# Side-chain swaps in a minibinder against Hyphomicrobium peroxiredoxin

A protein surface that mixes hydrophobic side chains with exposed polar groups poses a double problem: a binder must cover the former while compensating for the water it strips from the latter. Such a site on a peroxiredoxin from Hyphomicrobium was the target of a 66-residue minibinder with two helices.

Target sequence: MPQKLIIVLANADLRSGESLSAPLFQASVAAGMDYHVEVICTGTAATLLKTGVADGIRLKPDEARSIYDFIKEAHAAGVRFFCFSPGLDVCAMRKEDVIPECSGVIGAAHFIEEIMSSDCRVLTY

Starting binder: SNVEQLENLVADLSAHIENIEDKIEEVESSGSSDPALYRMYMLQYAELMELKEVAEETIEEERANS

All structures and outcomes were computed, and none was measured in a laboratory. Each trial applied swaps to the reference, the best design up to that point, and was compared with it. Swaps were carried forward only where stated.

## Trial 1: leucine 6 to glutamate, leucine 9 to tryptophan

On the binder's first helix, Leu6 rested against target Ile112, Ile115 and Met116, while Leu9 grazed the same region. The sequence containing both swaps was predicted to bind far more loosely. No reliable pose emerged, but a buried charge or an oversized ring could have disrupted this hydrophobic patch.

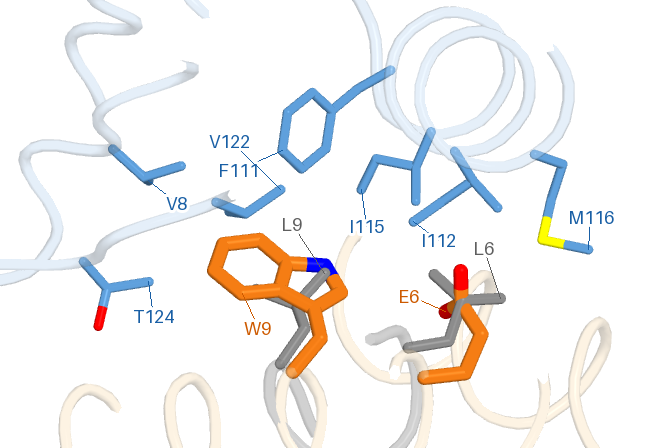
Leucine 6 to glutamate and leucine 9 to tryptophan, overlaid on the earlier pose, with old side chains gray, new ones orange and target residues, including Ile112 and Ile115, blue. In every panel, a dashed line is a polar contact in that particular model; the text follows the consensus of the predictions, so the two can differ.

## Trial 2: histidine 16 to phenylalanine, isoleucine 20 to arginine, glutamine 44 to glutamate, alanine 55 to threonine

Binder His16 hydrogen-bonded to target Asn11 and Thr124, and binder Gln44 to the backbone of target Ala10. Binder Ile20 and Ala55 brushed target Asn11 and Ile112, respectively. Once the swaps were introduced, the design became a weaker predicted binder. Its placement was uncertain, although phenylalanine's inability to reproduce histidine's hydrogen bonds may have contributed.

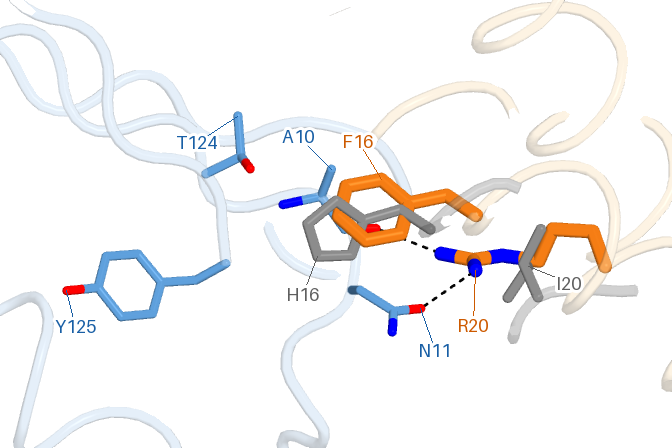
Histidine 16 to phenylalanine and isoleucine 20 to arginine, near target Asn11 and Thr124.

## Trial 3: isoleucine 20 to lysine, threonine 58 to serine

Binder Ile20 just reached target Asn11, and Thr58, on the binder's second helix, lay against target Ile112 and Met116. Predicted binding under these swaps was severely impaired, leaving no dependable pose. Serine lacks threonine's methyl group, so lost hydrophobic packing was one possible cause; the added charge was another.

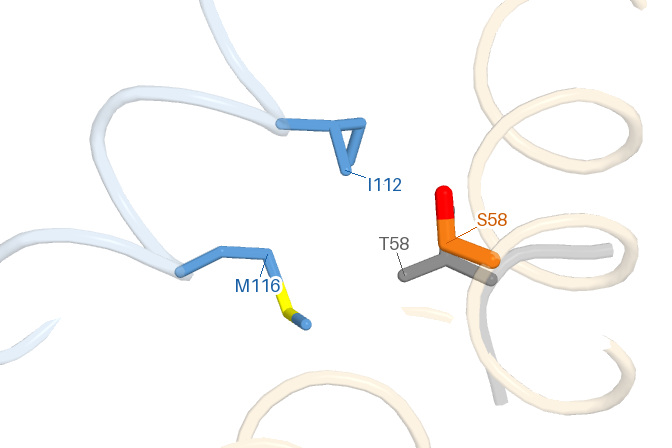
Threonine 58 to serine, beside target Ile112 and Met116.

## Trial 4: asparagine 2 to proline, leucine 6 to alanine, histidine 16 to leucine, leucine 51 to isoleucine

Binder Asn2 and Leu6 both contacted target Met116, and binder His16 bonded to target Asn11 and Thr124. Binder Leu51 sat among target Phe84, Ala108, Phe111 and Ile112. The resulting sequence was predicted to bind more loosely and could not be placed reliably. Lost packing and hydrogen bonds along the first helix were plausible causes, though no swap was isolated.

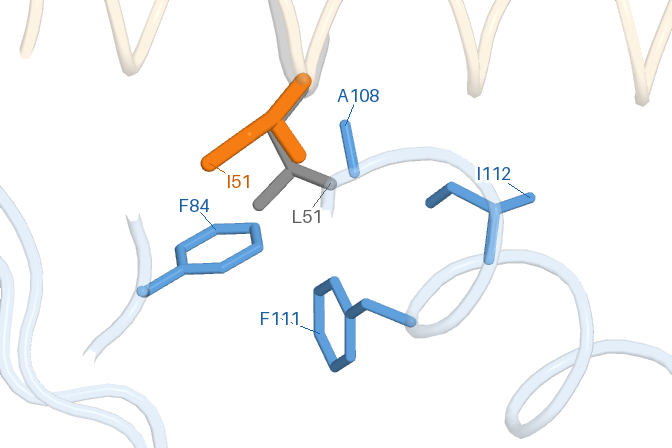
Leucine 51 to isoleucine, near target Phe84 and Phe111.

## Trial 5: leucine 9 to methionine, aspartate 12 to leucine, leucine 51 to tyrosine, alanine 55 to glycine

Binder Asp12 leaned on target Thr124, and binder Leu51 on target Phe84 and Phe111; the binder's Leu9 and Ala55 made only glancing contact. With these swaps, the design became a much weaker predicted binder without a settled pose. Tyrosine may have crowded the hydrophobic pocket, and glycine tends to destabilize helices.

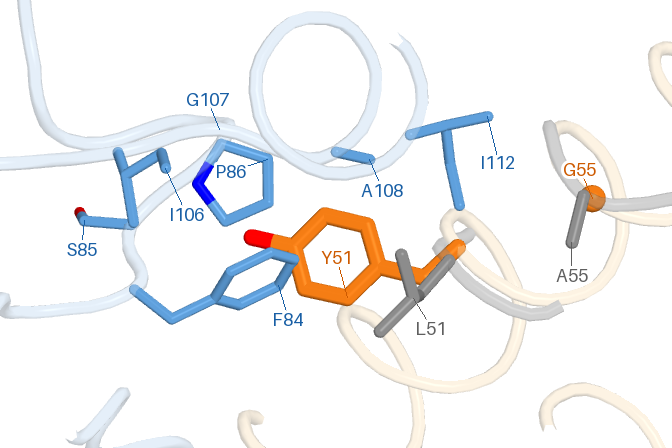
Leucine 51 to tyrosine and alanine 55 to glycine, overlaid on the earlier pose near target Phe84 and Ile112.

## Trial 6: leucine 48 to valine

Leu48, on the binder's second helix, touched target Ala10. Modelled binding under this swap was impaired. The new contacts were unresolved, but valine, being shorter and less suited to helices, may have covered that alanine poorly.

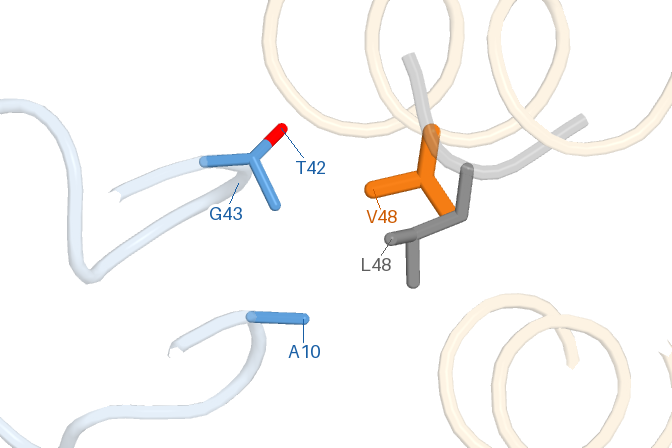
Leucine 48 to valine, near target Ala10, Thr42 and Gly43.

## Trial 7: asparagine 2 to phenylalanine, methionine 40 to arginine, leucine 48 to glutamine, leucine 51 to valine

In order, these binder residues contacted target Met116, Thr44, Ala10 and the pocket around Phe84. The sequence containing the swaps was predicted to bind far more loosely. No trustworthy pose resulted; smaller or more polar side chains may have eroded the second helix's hydrophobic face.

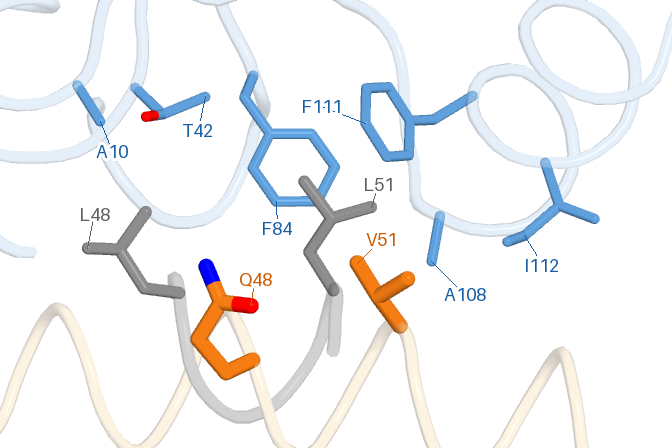
Leucine 51 to valine and leucine 48 to glutamine, near target Ala10 and Phe84.

## Trial 8: asparagine 2 to leucine, leucine 9 to tyrosine, asparagine 19 to histidine, leucine 51 to lysine

Binder Asn2 bonded to the backbone of target Met116, and binder Leu51 occupied the pocket. Binder Leu9 and Asn19 skimmed the surface. Once these were replaced, predicted binding became much weaker and the pose indeterminate. Burying lysine's charge among hydrophobic residues was one likely penalty.

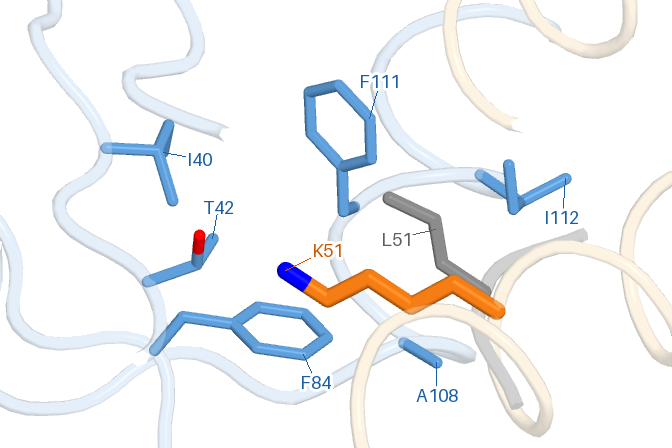
Leucine 51 to lysine, overlaid on the earlier pose near target Phe84 and Phe111.

## Trial 9: leucine 43 to isoleucine, leucine 51 to isoleucine

Binder Leu43 had no consistent partner, whereas binder Leu51 touched target Phe84, Ala108, Phe111 and Ile112. Predicted binding under these swaps was greatly improved, and the variant became the reference.

Binder Ile43 reached target Val90, binder Ile51 retained the two phenylalanines, and binder Leu9 now settled against target Phe111. Isoleucine matches leucine in size but branches nearer the backbone, which suggested a better fit of shape. Neither swap could be credited alone.

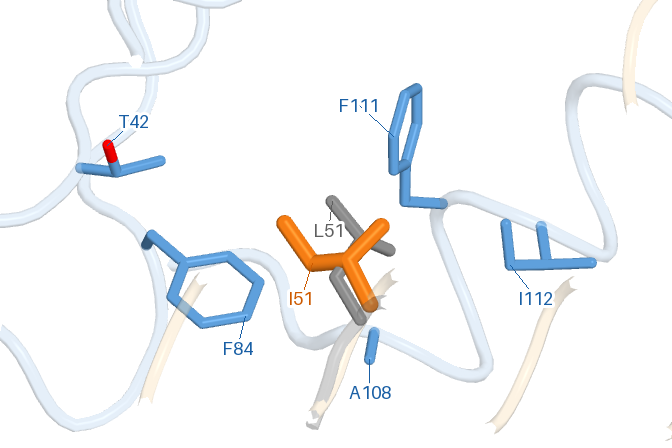
Leucine 51 to isoleucine, among target Phe84, Ala108, Phe111 and Ile112.

## Trial 10: glutamine 5 to threonine

In the reference, Gln5 of the binder's first helix hydrogen-bonded to the backbone of target Cys120. The sequence containing threonine was predicted to bind more tightly and became the reference. Binder Thr5 instead rested on target Ile115, probably because a compact side chain with a methyl group suited the edge of the hydrophobic patch.

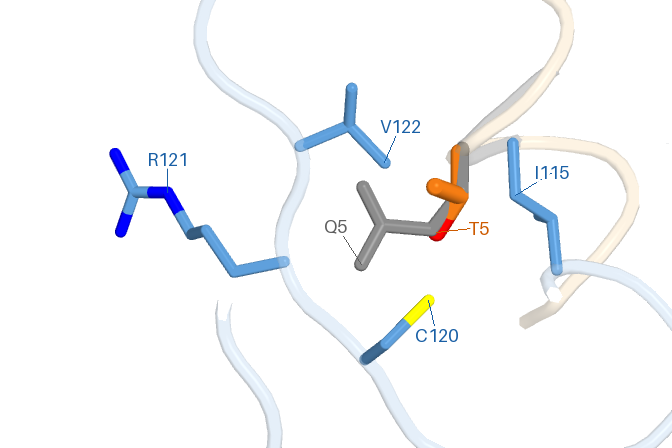
Glutamine 5 to threonine, near target Ile115 and Cys120.

## Trial 11: isoleucine 51 to tryptophan

Binder Ile51 lay against target Phe84 and Phe111. Once tryptophan was introduced, the design became a much weaker predicted binder. The ring touched target Val8, Thr42, Phe84 and Ala108. Binder His16 gained a hydrogen bond to target Asn11, but binder Leu48 lost target Ala10, suggesting that the extra bulk displaced neighboring packing.

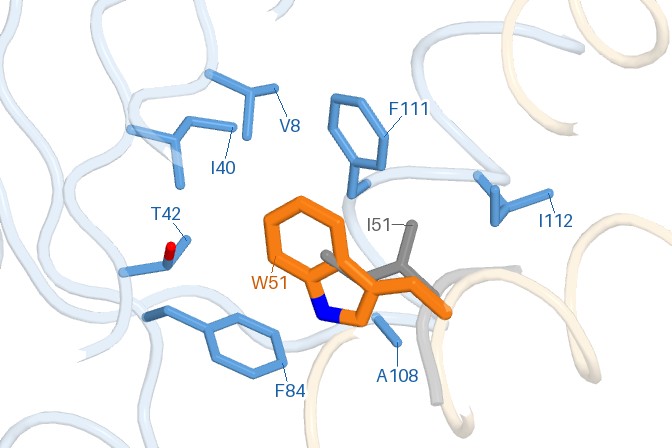
Isoleucine 51 to tryptophan, near target Val8, Thr42 and Phe84.

## Trial 12: threonine 5 to glutamate, asparagine 19 to glutamine

Binder Thr5 contacted target Ile115, and binder Asn19 hydrogen-bonded to target Asn11. Computed binding under these swaps was severely impaired. Binder Gln19 kept that bond, while binder Glu5 formed a salt bridge with target Arg121 and bonded to the backbone of target Val122. These polar gains may not have repaid the cost of dehydrating glutamate and leaving target Ile115.

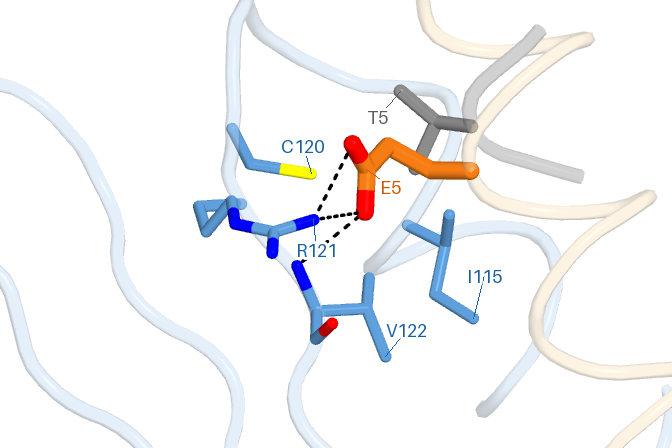
Threonine 5 to glutamate, near target Ile115, Arg121 and Val122.

## Trial 13: aspartate 12 to tyrosine, glutamate 50 to tyrosine

Binder Asp12 and Glu50 adjoined target Thr124 and Ala108, respectively. The sequence containing both tyrosines was predicted to bind far more loosely, with no credible pose. Either ring may have been too large for its position.

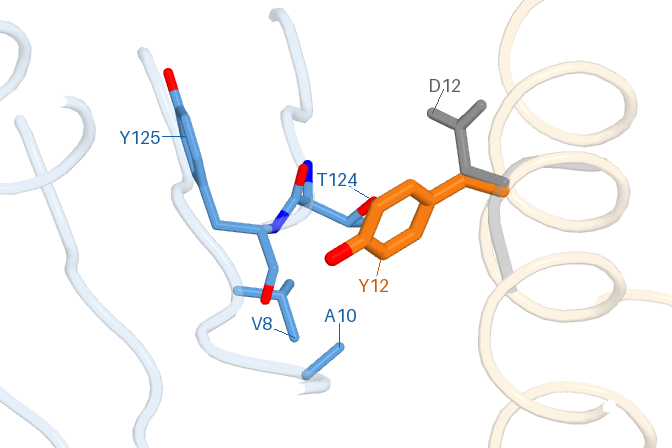
Aspartate 12 to tyrosine, overlaid on the earlier pose near target Thr124 and Tyr125.

## Trial 14: glutamate 57 to alanine

Glu57, on the binder's second helix, made no persistent target contact. With alanine, predicted binding became neither appreciably tighter nor weaker, and the reference was kept. The new residue also lacked a partner, which probably explained the tolerance, although binder Gln44 lost its bond to the backbone of target Ala10.

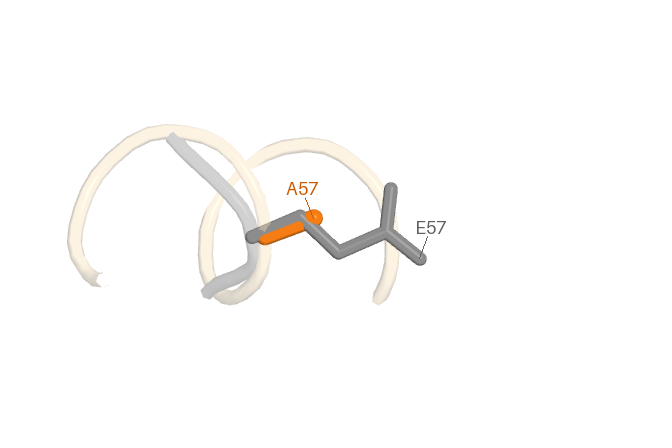
Glutamate 57 to alanine, with no target residue close enough to draw.

## Trial 15: asparagine 2 to proline, alanine 55 to leucine

Binder Asn2 touched target Met116 and bonded to its backbone; binder Ala55 grazed target Ile112. Predicted binding under these swaps was severely impaired, and the pose was unresolved. Proline cannot donate that hydrogen bond, and leucine may have overfilled a narrow space.

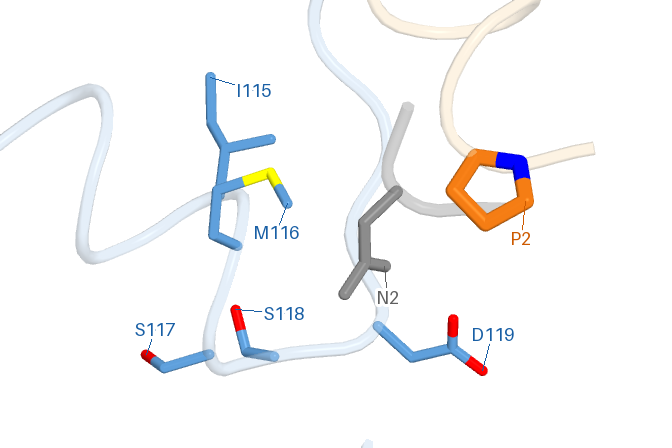
Asparagine 2 to proline, overlaid on the earlier pose near target Met116.

## Trial 16: leucine 6 to valine, leucine 13 to tyrosine, lysine 23 to serine, isoleucine 51 to methionine

Binder Leu6 covered the patch around target Ile115, and binder Ile51 met both pocket phenylalanines. Binder Leu13 and Lys23 brushed target Thr124 and Asn11, respectively. This sequence was predicted to bind far more loosely. Poorer fit at either hydrophobic site was possible, but without a reliable pose the cause remained open.

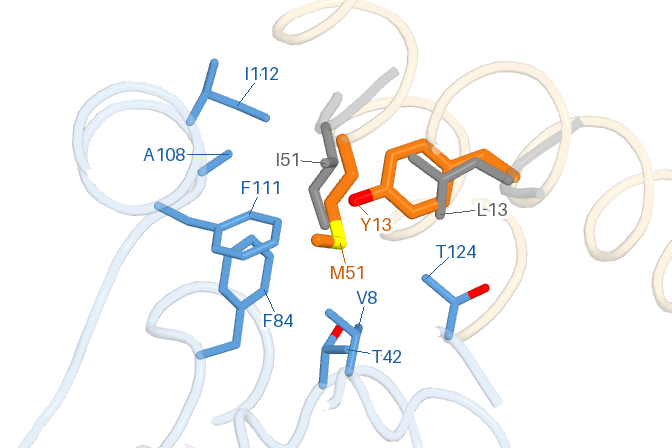
Isoleucine 51 to methionine and leucine 13 to tyrosine, near target Phe84, Phe111 and Thr124.

## Trial 17: aspartate 12 to asparagine

Binder Asp12 rested on target Thr124. Once asparagine was introduced, the design became a much weaker predicted binder with no clear placement. The two residues are similar in size, so the negative charge may have mattered, though the contacts did not explain why.

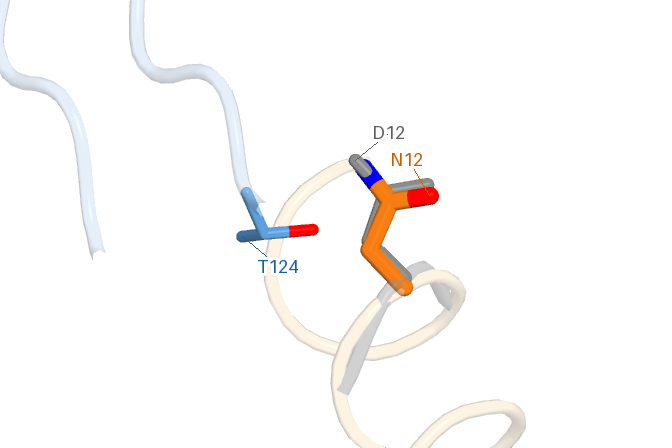
Aspartate 12 to asparagine, overlaid on the earlier pose beside target Thr124.

## Trial 18: asparagine 19 to glutamine, glutamine 44 to aspartate, glutamate 47 to serine, glutamate 50 to threonine

Binder Asn19 hydrogen-bonded to target Asn11, and binder Gln44 to target Thr42 and the backbone at Ala10 and Thr44. Binder Glu47 bonded to the backbone of target Gly43 and touched target Phe84, while binder Glu50 met target Ala108. Predicted binding under these swaps was improved, and all were carried forward.

Binder Gln19 and Ser47 preserved their predecessors' contacts, binder Asp44 bonded to both backbone and side chain of target Thr44, and binder Thr50 made only light contact. Binder His16 and Ile20 gained contacts with target Asn11, as did binder Ile43 with target Gly43. Shorter side chains on the second helix may together have allowed a closer approach.

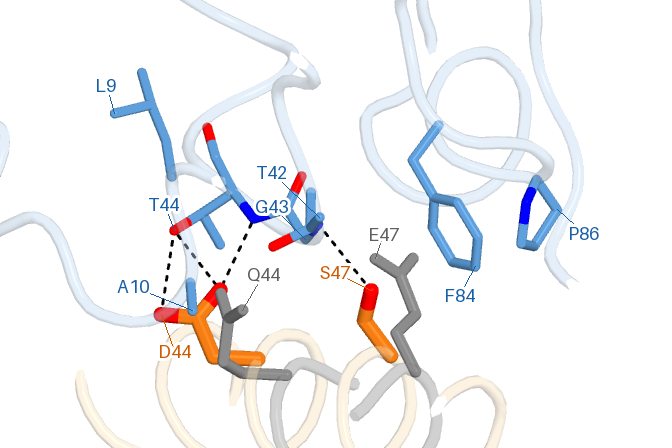
Glutamate 47 to serine and glutamine 44 to aspartate, near target Gly43, Thr44 and Phe84.

## The resulting design and the target's preferences

The best design combined the swaps of trials 9, 10 and 18. It had a confidently modelled interface and was predicted to bind far more tightly than the starting binder.

Final binder: SNVETLENLVADLSAHIEQIEDKIEEVESSGSSDPALYRMYMIDYASLMTIKEVAEETIEEERANS

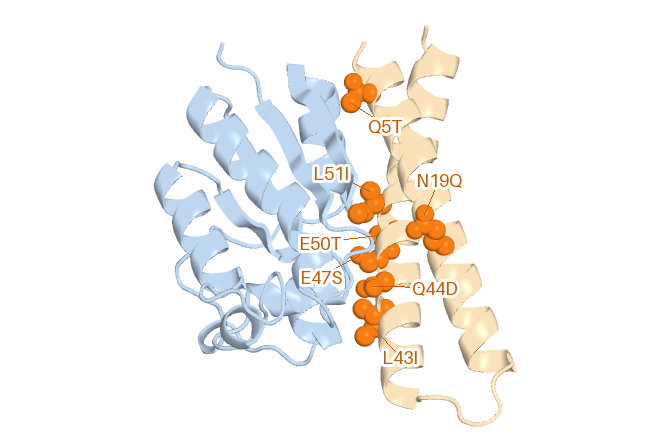
The final complex, with the target pale blue, the binder pale orange and side chains that differ from the start as orange spheres.

The predictions favored a core of medium-sized aliphatic side chains: binder Ile51 against target Phe84 and Phe111, binder Ile43 against target Val90, binder Leu48 against target Ala10, and binder Leu6 and Leu9 along the target helix bearing Phe111 to Met116. Binder Thr5, Val54 and Thr58 bordered the same helix.

Around this core, they favored aspartate at binder position 12 and hydrogen-bonding side chains at positions 2, facing target Met116, and 16 and 19, facing target Asn11. Short polar residues at binder positions 44, 47 and 50 were favored as part of a group of swaps.

The clearest changes to avoid, each predicted to weaken binding on its own, were tryptophan at binder position 51, asparagine at 12 and, less severely, valine at 48. Combined swaps also argued, less directly, against glutamate at position 5 and against charges or large rings within the hydrophobic core.